Scientist: A helical lysine lying against an antibody tryptophan is the landmark of this site. It belongs to a predicted Fe-Mo cluster-binding protein of the NifX family from Eubacteriales, possibly just one domain.

The target is: MDKTLVAVASSDGIVVNNHFGKASKFYIYSIDDDDVSFKEIRNLTPVCEAGNHDEEKLESNLKALSDCEYLLVSKIGFGAQSKAEAFGIEAFEIPGIIEDSIEQMIKYIKIKELFK

The starting Fv is: VH: QVQLTESGPGLVAPSQSLSITCTVSGFLLSKKEVHWVRQPPGKGLEWLVVINPKDKADYNSALKSRLSISKDNSKSQVFLKMNSLQTDDTAMYYCARNNNFDYWGQGTTLTVSS VL: DIELTQSPATLSVTPGDSVSLSCRASQSVNSLLHWYQQKSHESPRLLIKYATTLESGIPSRFSGSGSGTDFTLSINSVETEDFGMYFCQQAFSWPETFGGGTKLEIK

This is the structural model for those sequences.
Amino acid sequence: MDKTLVAVASSDGIVVNNHFGKASKFYIYSIDDDDVSFKEIRNLTPVCEAGNHDEEKLESNLKALSDCEYLLVSKIGFGAQSKAEAFGIEAFEIPGIIEDSIEQMIKYIKIKELFK
Amino acid sequence: QVQLTESGPGLVAPSQSLSITCTVSGFLLSKKEVHWVRQPPGKGLEWLVVINPKDKADYNSALKSRLSISKDNSKSQVFLKMNSLQTDDTAMYYCARNNNFDYWGQGTTLTVSS
Amino acid sequence: DIELTQSPATLSVTPGDSVSLSCRASQSVNSLLHWYQQKSHESPRLLIKYATTLESGIPSRFSGSGSGTDFTLSINSVETEDFGMYFCQQAFSWPETFGGGTKLEIK
């Protein structure tokens, strides 16, 4: 089976510190059971404020992350989160050191799966 | 491990309909999107359609009136249908995974001829 | 539809040469541009994604640069297995579109 991918919005590759709409770098991690490993960086154009053009940029950035099941950001708006869900991307607002934030996300997901 | 495989009729008469299937393995259709792309002999690539994990489809507008896409997640199959075939629909038809097309099938040839 | 124009149409080189292939978009596609190699009778193979990111398993002699409308695929020291067709593709807006291709051939 292919591995689960997590996109992390980060300016430095150390902390989850970017709002989704302002992020230009997304650090991609793969998860295989409890093993977490870094894969690559994706350099994307930030979603700018501006009416209809923001919608196109939002959609294009979500397309660029659509191979990821999960998205870690410091902040994401309700509209963007709803759009991400339509692409099959579940977003989490877990700022902090990337490794810790991924661990916290995995624990949450495992608990959620127990009550499915 | 990740594999996509196209299957189709090979030869079809003009005005009839195409049905081709993409069978996938090594990933779940509930988690990854699949695209259809065609390539006429000796020519470039033309994007046709995508279906995403939530069954949302987006079509090439030039072909939308003739195309439909569906999938069966439990069978790991994606289905492409195209109506009103003409000779210029003759091409190699590929399915490919994700928006960056990281995996492609081997393709299936469609010839539209009397 | 966003038109992608690739140049040159054909590039004849000797193994060991370094080359650059151009892809120009009719409007900005930000960084959502991918590069593929297609050898005779084969499916396309992803080389570069998101304009600059090397796909896993692709040799480091391949690199991509650019954003917006002007993009370049570079091959440092062409090897004999590199001959074939190269296509760019934009994934920014529907319909996604491909360039017409550059044929890389032995001189």

Colleague: Every structure and outcome here is a computer prediction, not a measurement. Numbering is sequential along each chain rather than by an antibody scheme. HC and LC mark heavy- and light-chain residues; unmarked ones are the target's.

Scientist: The first trial is HC p.Glu33Leu + LC p.Ser93Gln. HC Glu33 hydrogen-bonds to Ser66, and LC Ser93 grazes that lysine, Lys63. What happens?

Colleague: The pair is predicted to be harmless. HC Leu33 rests on Phe87, but the Ser66 bond and HC Lys31's salt bridge to Glu69 disappear, perhaps an even trade. The start remains the working design.

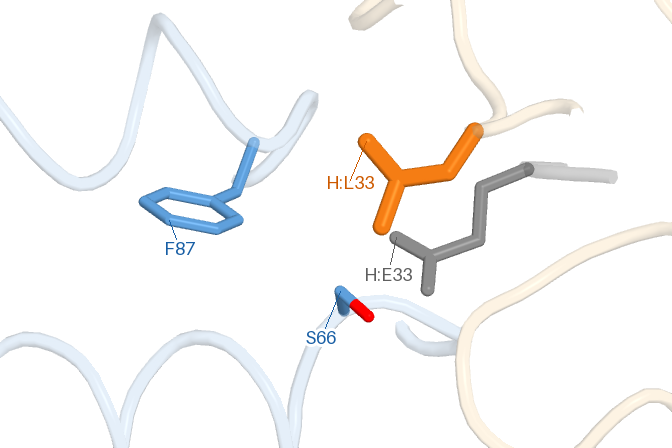
HC p.Glu33Leu near Ser66 and Phe87, with the old side chain gray, the new one orange and target residues blue. The close-ups each come from a single predicted structure, whose polar contacts are dashed; the description keeps to bonds found in a majority of the models.

Scientist: What about HC p.Lys31Thr + LC p.Glu96Asp? HC Lys31 pairs with Glu69, while LC Glu96 has no lasting contact.

Colleague: Predicted binding is stronger, and this becomes the working design. HC Thr31 still touches Glu69, without the salt bridge, and LC Asp96 forms one with Lys63. The shorter acid may place its charge better, though the swaps aren't tested separately.

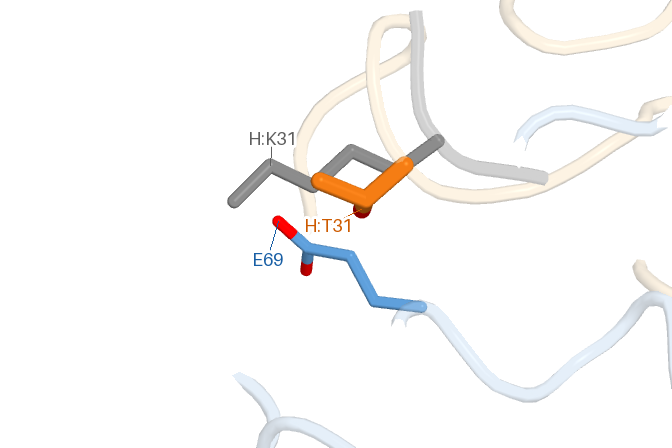
HC p.Lys31Thr beside Glu69.

Scientist: HC Asn52, in CDR-H2, hydrogen-bonds to the backbone of Ala86. How does HC p.Asn52Phe fare?

Colleague: Computed binding holds steady. The ring meets Phe87, which may offset the lost bond. The swap isn't kept.

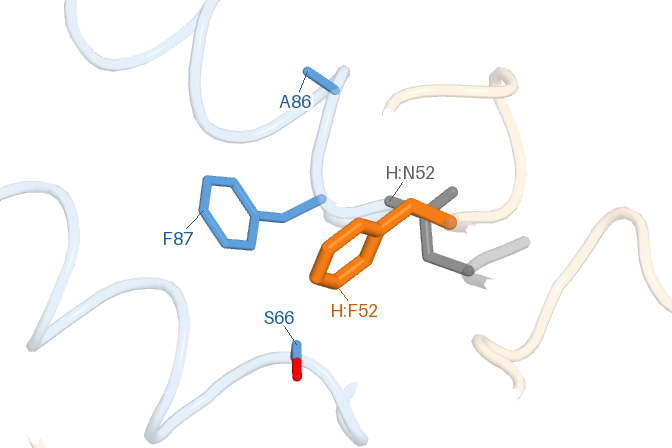
HC p.Asn52Phe with Ser66, Ala86 and Phe87.

Scientist: And HC p.Asn52Leu, replacing the same Ala86 partner?

Colleague: It is predicted to be harmless, and the working design stands. Leucine also leans on Phe87, apparently another even exchange of polar for nonpolar contact.

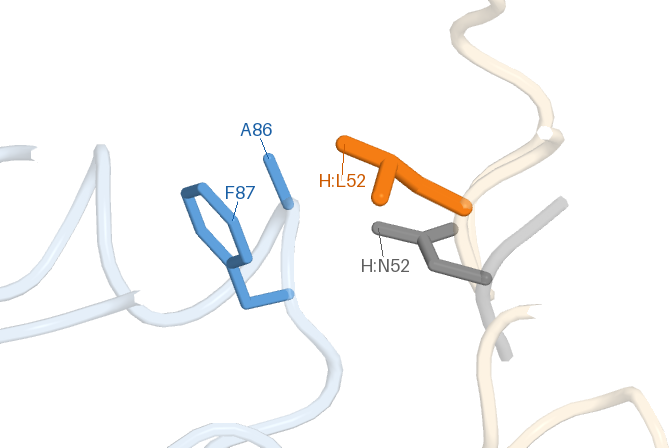
HC p.Asn52Leu with Ala86 and Phe87.

Scientist: Take HC p.Lys32Arg + LC p.Asn30Asp + LC p.Phe92Leu. HC Lys32 bonds to Asp67's backbone, LC Asn30 bonds to Thr45, and LC Phe92 lies against Glu56 and Ser60.

Colleague: Computed binding goes up, so all three enter the working design. HC Arg32 pairs with Asp2 and bonds to Lys3's backbone. LC Asp30 grips Thr45 and forms a salt bridge with Lys57, while LC Leu92 sits on Ser60 with a backbone hydrogen bond. Better charge matching is a plausible reason, but no single swap can take the credit.

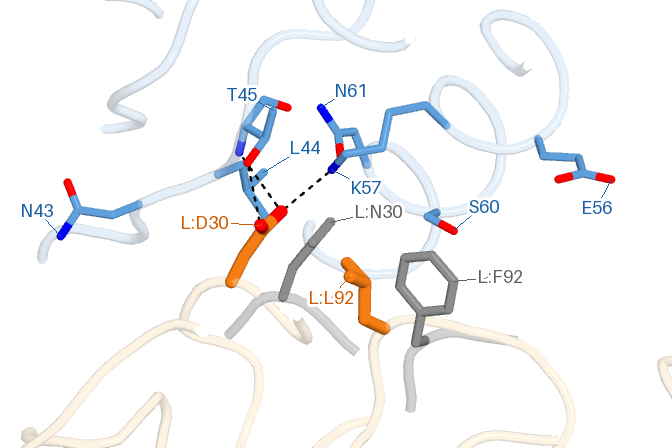
LC p.Asn30Asp + LC p.Phe92Leu around Thr45, Lys57 and Ser60.

Scientist: In CDR-H1, consider HC p.Gly26Asp + HC p.Phe27Glu + HC p.Arg32Leu. HC Gly26 brushes Met1 and Asp2, HC Phe27 covers Asp2, and HC Arg32 holds Asp2 and Lys3.

Colleague: That is expected to hurt, and it is dropped. Only a faint touch between HC Glu27 and Lys3 remains from these positions. Removing a positive charge and adding two acids probably suits Asp2 poorly.

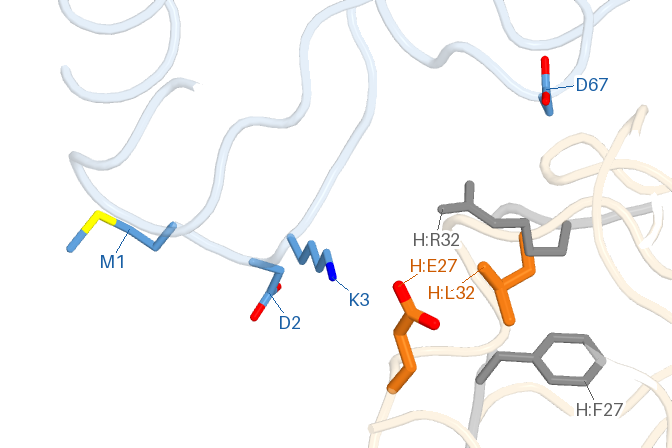
HC p.Arg32Leu + HC p.Phe27Glu near Met1, Asp2, Lys3 and Asp67.

Scientist: What of HC p.Arg97Leu + LC p.Leu32Gln? HC Arg97 also pairs with Asp2, and LC Leu32 nestles against Leu44 and Ala64.

Colleague: Predicted binding is weaker, so both original residues stay. HC Leu97 loses steady contact, and LC Gln32 only skims its neighbours. The missing salt bridge, a polar group on a nonpolar patch, or both could be responsible.

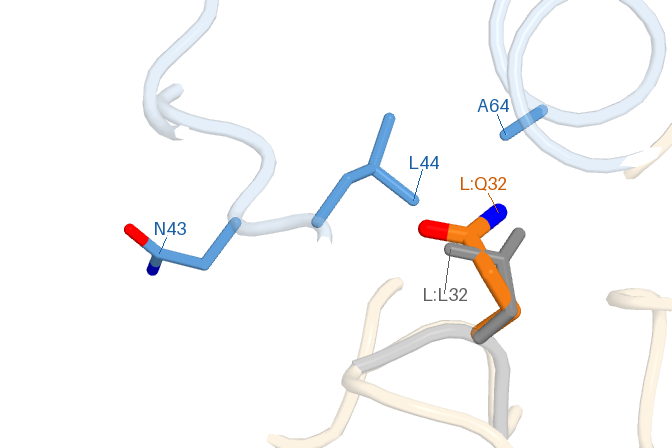
LC p.Leu32Gln by Asn43, Leu44 and Ala64.

Scientist: Then HC p.Phe27Lys + HC p.Asn99Asp + LC p.Asp30Asn? The old residues touch Asp2, Lys63, and the Leu44, Thr45 and Lys57 group, respectively.

Colleague: Computed binding is about level, and nothing is adopted. HC Lys27 makes no stable contact and LC Asn30 keeps only a Thr45 bond, but HC Asp99 pairs with Lys63. That new salt bridge may compensate for the one lost at Lys57.

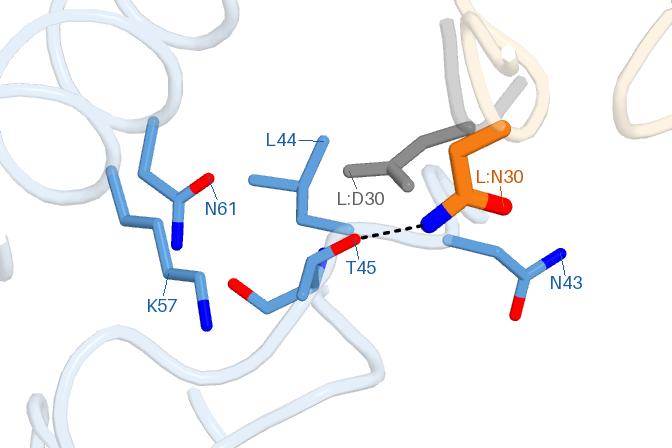
LC p.Asp30Asn with Leu44, Thr45 and Lys57.

Scientist: HC p.Asn52Leu returns, on the current working design, where HC Asn52 still bonds to Ala86. What now?

Colleague: Here it is predicted to be harmful and is set aside. Leucine contacts Ala86 and Phe87, while HC Lys56 leaves them. The contacts don't clearly explain the difference from before; tolerance seems to depend on the surrounding sequence.

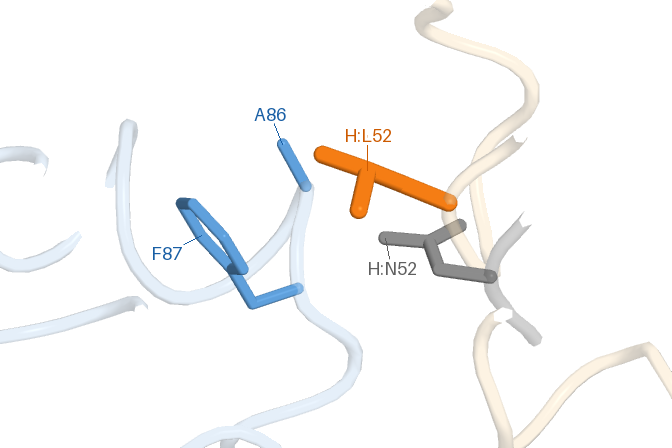
HC p.Asn52Leu against Ala86 and Phe87.

Scientist: HC Asn99, in CDR-H3, hydrogen-bonds to Lys63's side chain and backbone. What does HC p.Asn99Gly do?

Colleague: Predicted binding is essentially unchanged, and the swap isn't retained. Glycine has no steady contact, so those bonds seem dispensable, perhaps because LC Asp96 already serves Lys63.

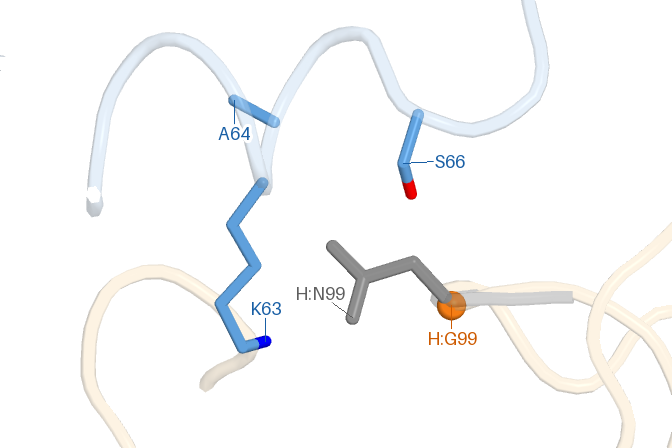
HC p.Asn99Gly near Lys63, Ala64 and Ser66.

Scientist: Consider HC p.Asn52Met + LC p.Ser31His. HC Asn52 holds Ala86, and LC Ser31 sits against Asn43, hydrogen-bonding to its backbone.

Colleague: Computed binding goes down sharply; both are discarded. HC Met52 trades its bond for Phe87 contact. LC His31 keeps one bond to Asn43 but loses the backbone-to-backbone pairing. A ring may be too bulky against that strand, though the methionine could also be responsible.

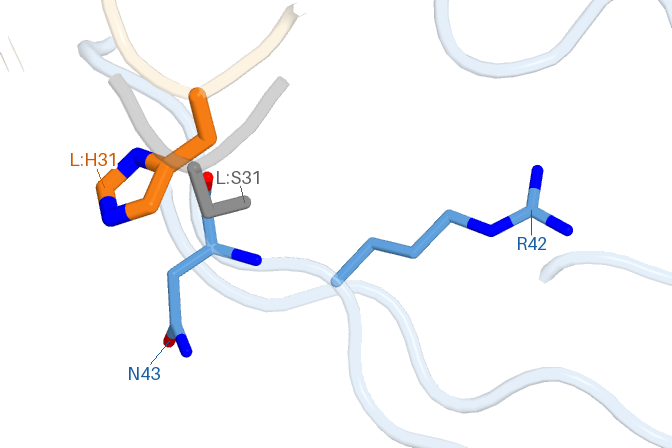
LC p.Ser31His beside Arg42 and Asn43.

Scientist: How about LC p.Tyr50Asp + LC p.Thr53Ile + LC p.Ser93Ala? LC Tyr50 lies over Glu40 and Arg42, bonding to the latter. LC Thr53 grazes Glu40, and LC Ser93 grazes Ser60 and Lys63.

Colleague: They are expected to hurt badly and are left out. No reliable bound arrangement emerges, so new contacts can't be described. Replacing a broad ring with an acid near Glu40 is one suspect.

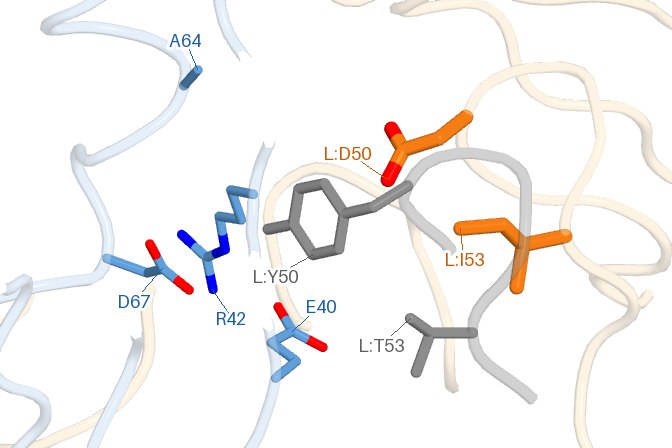
LC p.Tyr50Asp + LC p.Thr53Ile with Glu40, Arg42, Ala64 and Asp67.

Scientist: HC Asn98 only just reaches Asp67. What comes of HC p.Asn98Thr?

Colleague: It is predicted to be harmless, leaving the working design as it is. Threonine's contact is equally faint, suggesting this side chain contributes little.

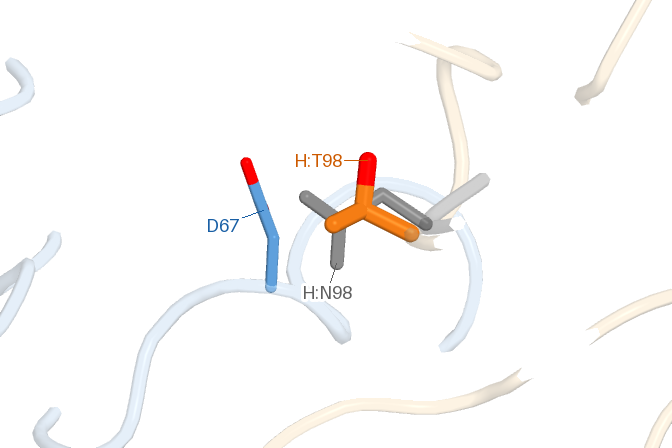
HC p.Asn98Thr beside Asp67.

Scientist: And HC p.Asn52Met + HC p.Lys54His? HC Asn52 bonds to Ala86, while HC Lys54 rests on Ala86 and Gly88.

Colleague: Predicted binding is much weaker, so neither stays. HC Met52 meets Phe87, and HC His54 touches Glu85 and Ala86, bonding to Glu85's backbone. Those contacts don't account for so large a drop, although both trials with this methionine fare poorly.

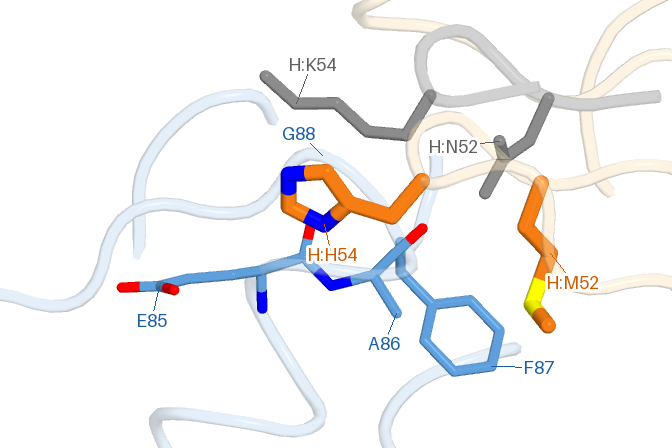
HC p.Lys54His + HC p.Asn52Met along Glu85, Ala86, Phe87 and Gly88.

Scientist: What about LC p.Tyr50Asp + LC p.Leu92Gln? The tyrosine covers Glu40 and Arg42, and the leucine sits on Ser60.

Colleague: Computed binding goes down steeply, and the pair is rejected. LC Gln92 hydrogen-bonds to Ser60, but LC Asp50 puts a negative charge close to Glu40. Repulsion and the missing ring would fit both trials containing this swap, though neither isolates it.

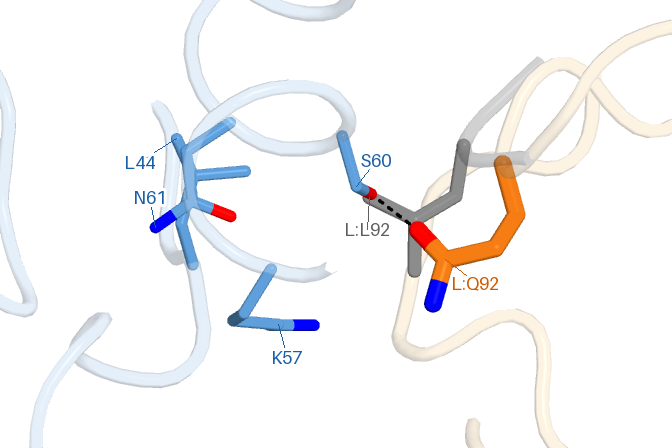
LC p.Leu92Gln among Leu44, Lys57, Ser60 and Asn61.

Scientist: Take HC p.Lys54Leu + LC p.Ala91Pro + LC p.Trp94Phe. HC Lys54 touches Ala86 and Gly88, LC Ala91's backbone bonds to Lys63, and LC Trp94 lies against Lys63.

Colleague: This is predicted to be very harmful and isn't kept. HC Leu54 retains Ala86, and both LC positions still engage Lys63, so the contacts explain little. Proline might strain CDR-L3, or the smaller ring might cover less.

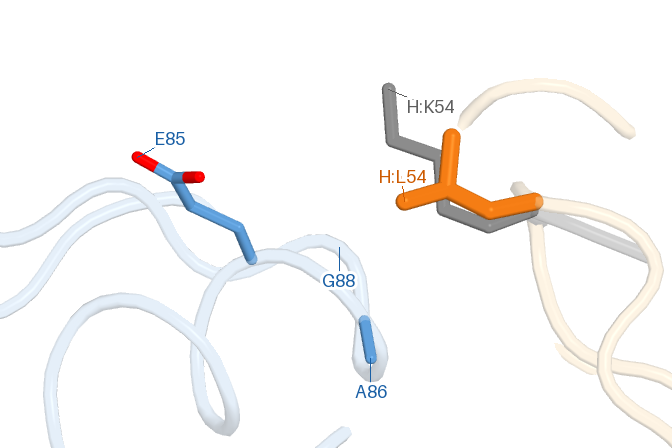
HC p.Lys54Leu near Glu85, Ala86 and Gly88.

Scientist: HC Asp58 sits close to Glu59, another acid. What does HC p.Asp58His do?

Colleague: It is expected to help and joins the working design. Histidine only brushes Glu59, so relief of repulsion is the likely reason. LC Trp94 also gains contact with Phe87, while HC Lys56 loses its Glu59 salt bridge.

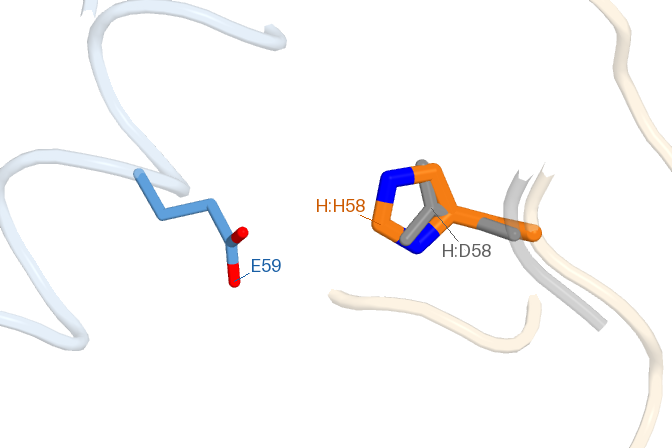
HC p.Asp58His beside Glu59.

Scientist: Which design is best overall?

Colleague: That one, carrying HC p.Lys31Thr + HC p.Lys32Arg + HC p.Asp58His + LC p.Asn30Asp + LC p.Phe92Leu + LC p.Glu96Asp. Its predicted binding is far stronger than the start's, with a confidently modelled interface.

Its sequence is: VH: QVQLTESGPGLVAPSQSLSITCTVSGFLLSTREVHWVRQPPGKGLEWLVVINPKDKAHYNSALKSRLSISKDNSKSQVFLKMNSLQTDDTAMYYCARNNNFDYWGQGTTLTVSS VL: DIELTQSPATLSVTPGDSVSLSCRASQSVDSLLHWYQQKSHESPRLLIKYATTLESGIPSRFSGSGSGTDFTLSINSVETEDFGMYFCQQALSWPDTFGGGTKLEIK

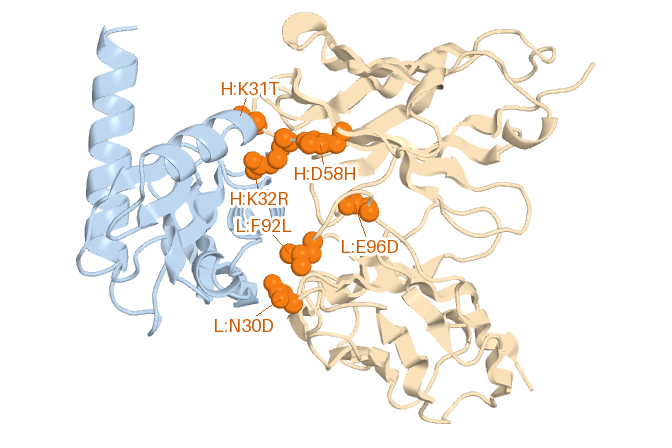
The final complex, target pale blue and binder pale orange, with side chains that differ from the start as orange spheres.

Scientist: So what does this target want from a binder?

Colleague: The predictions favor matched charges: HC Arg32 and HC Arg97 at Asp2, LC Asp30 at Lys57, and LC Asp96 at Lys63, with LC Trp94 alongside. They also favor aromatic LC Tyr50 over Glu40 and Arg42, nonpolar LC Leu32 on Leu44 and Ala64, and small LC Ser31 against Asn43. HC Asn52 and HC Lys54 look safest by Ala86, whereas HC positions 98 and 99 tolerate the swaps tried.

Most of these preferences are inferred from combined swaps. The clearest isolated gain comes from removing the acid facing Glu59. The predictions also argue against an acid near Glu40, losing the arginines at Asp2, and expecting extra nonpolar contact with Phe87 to be enough by itself.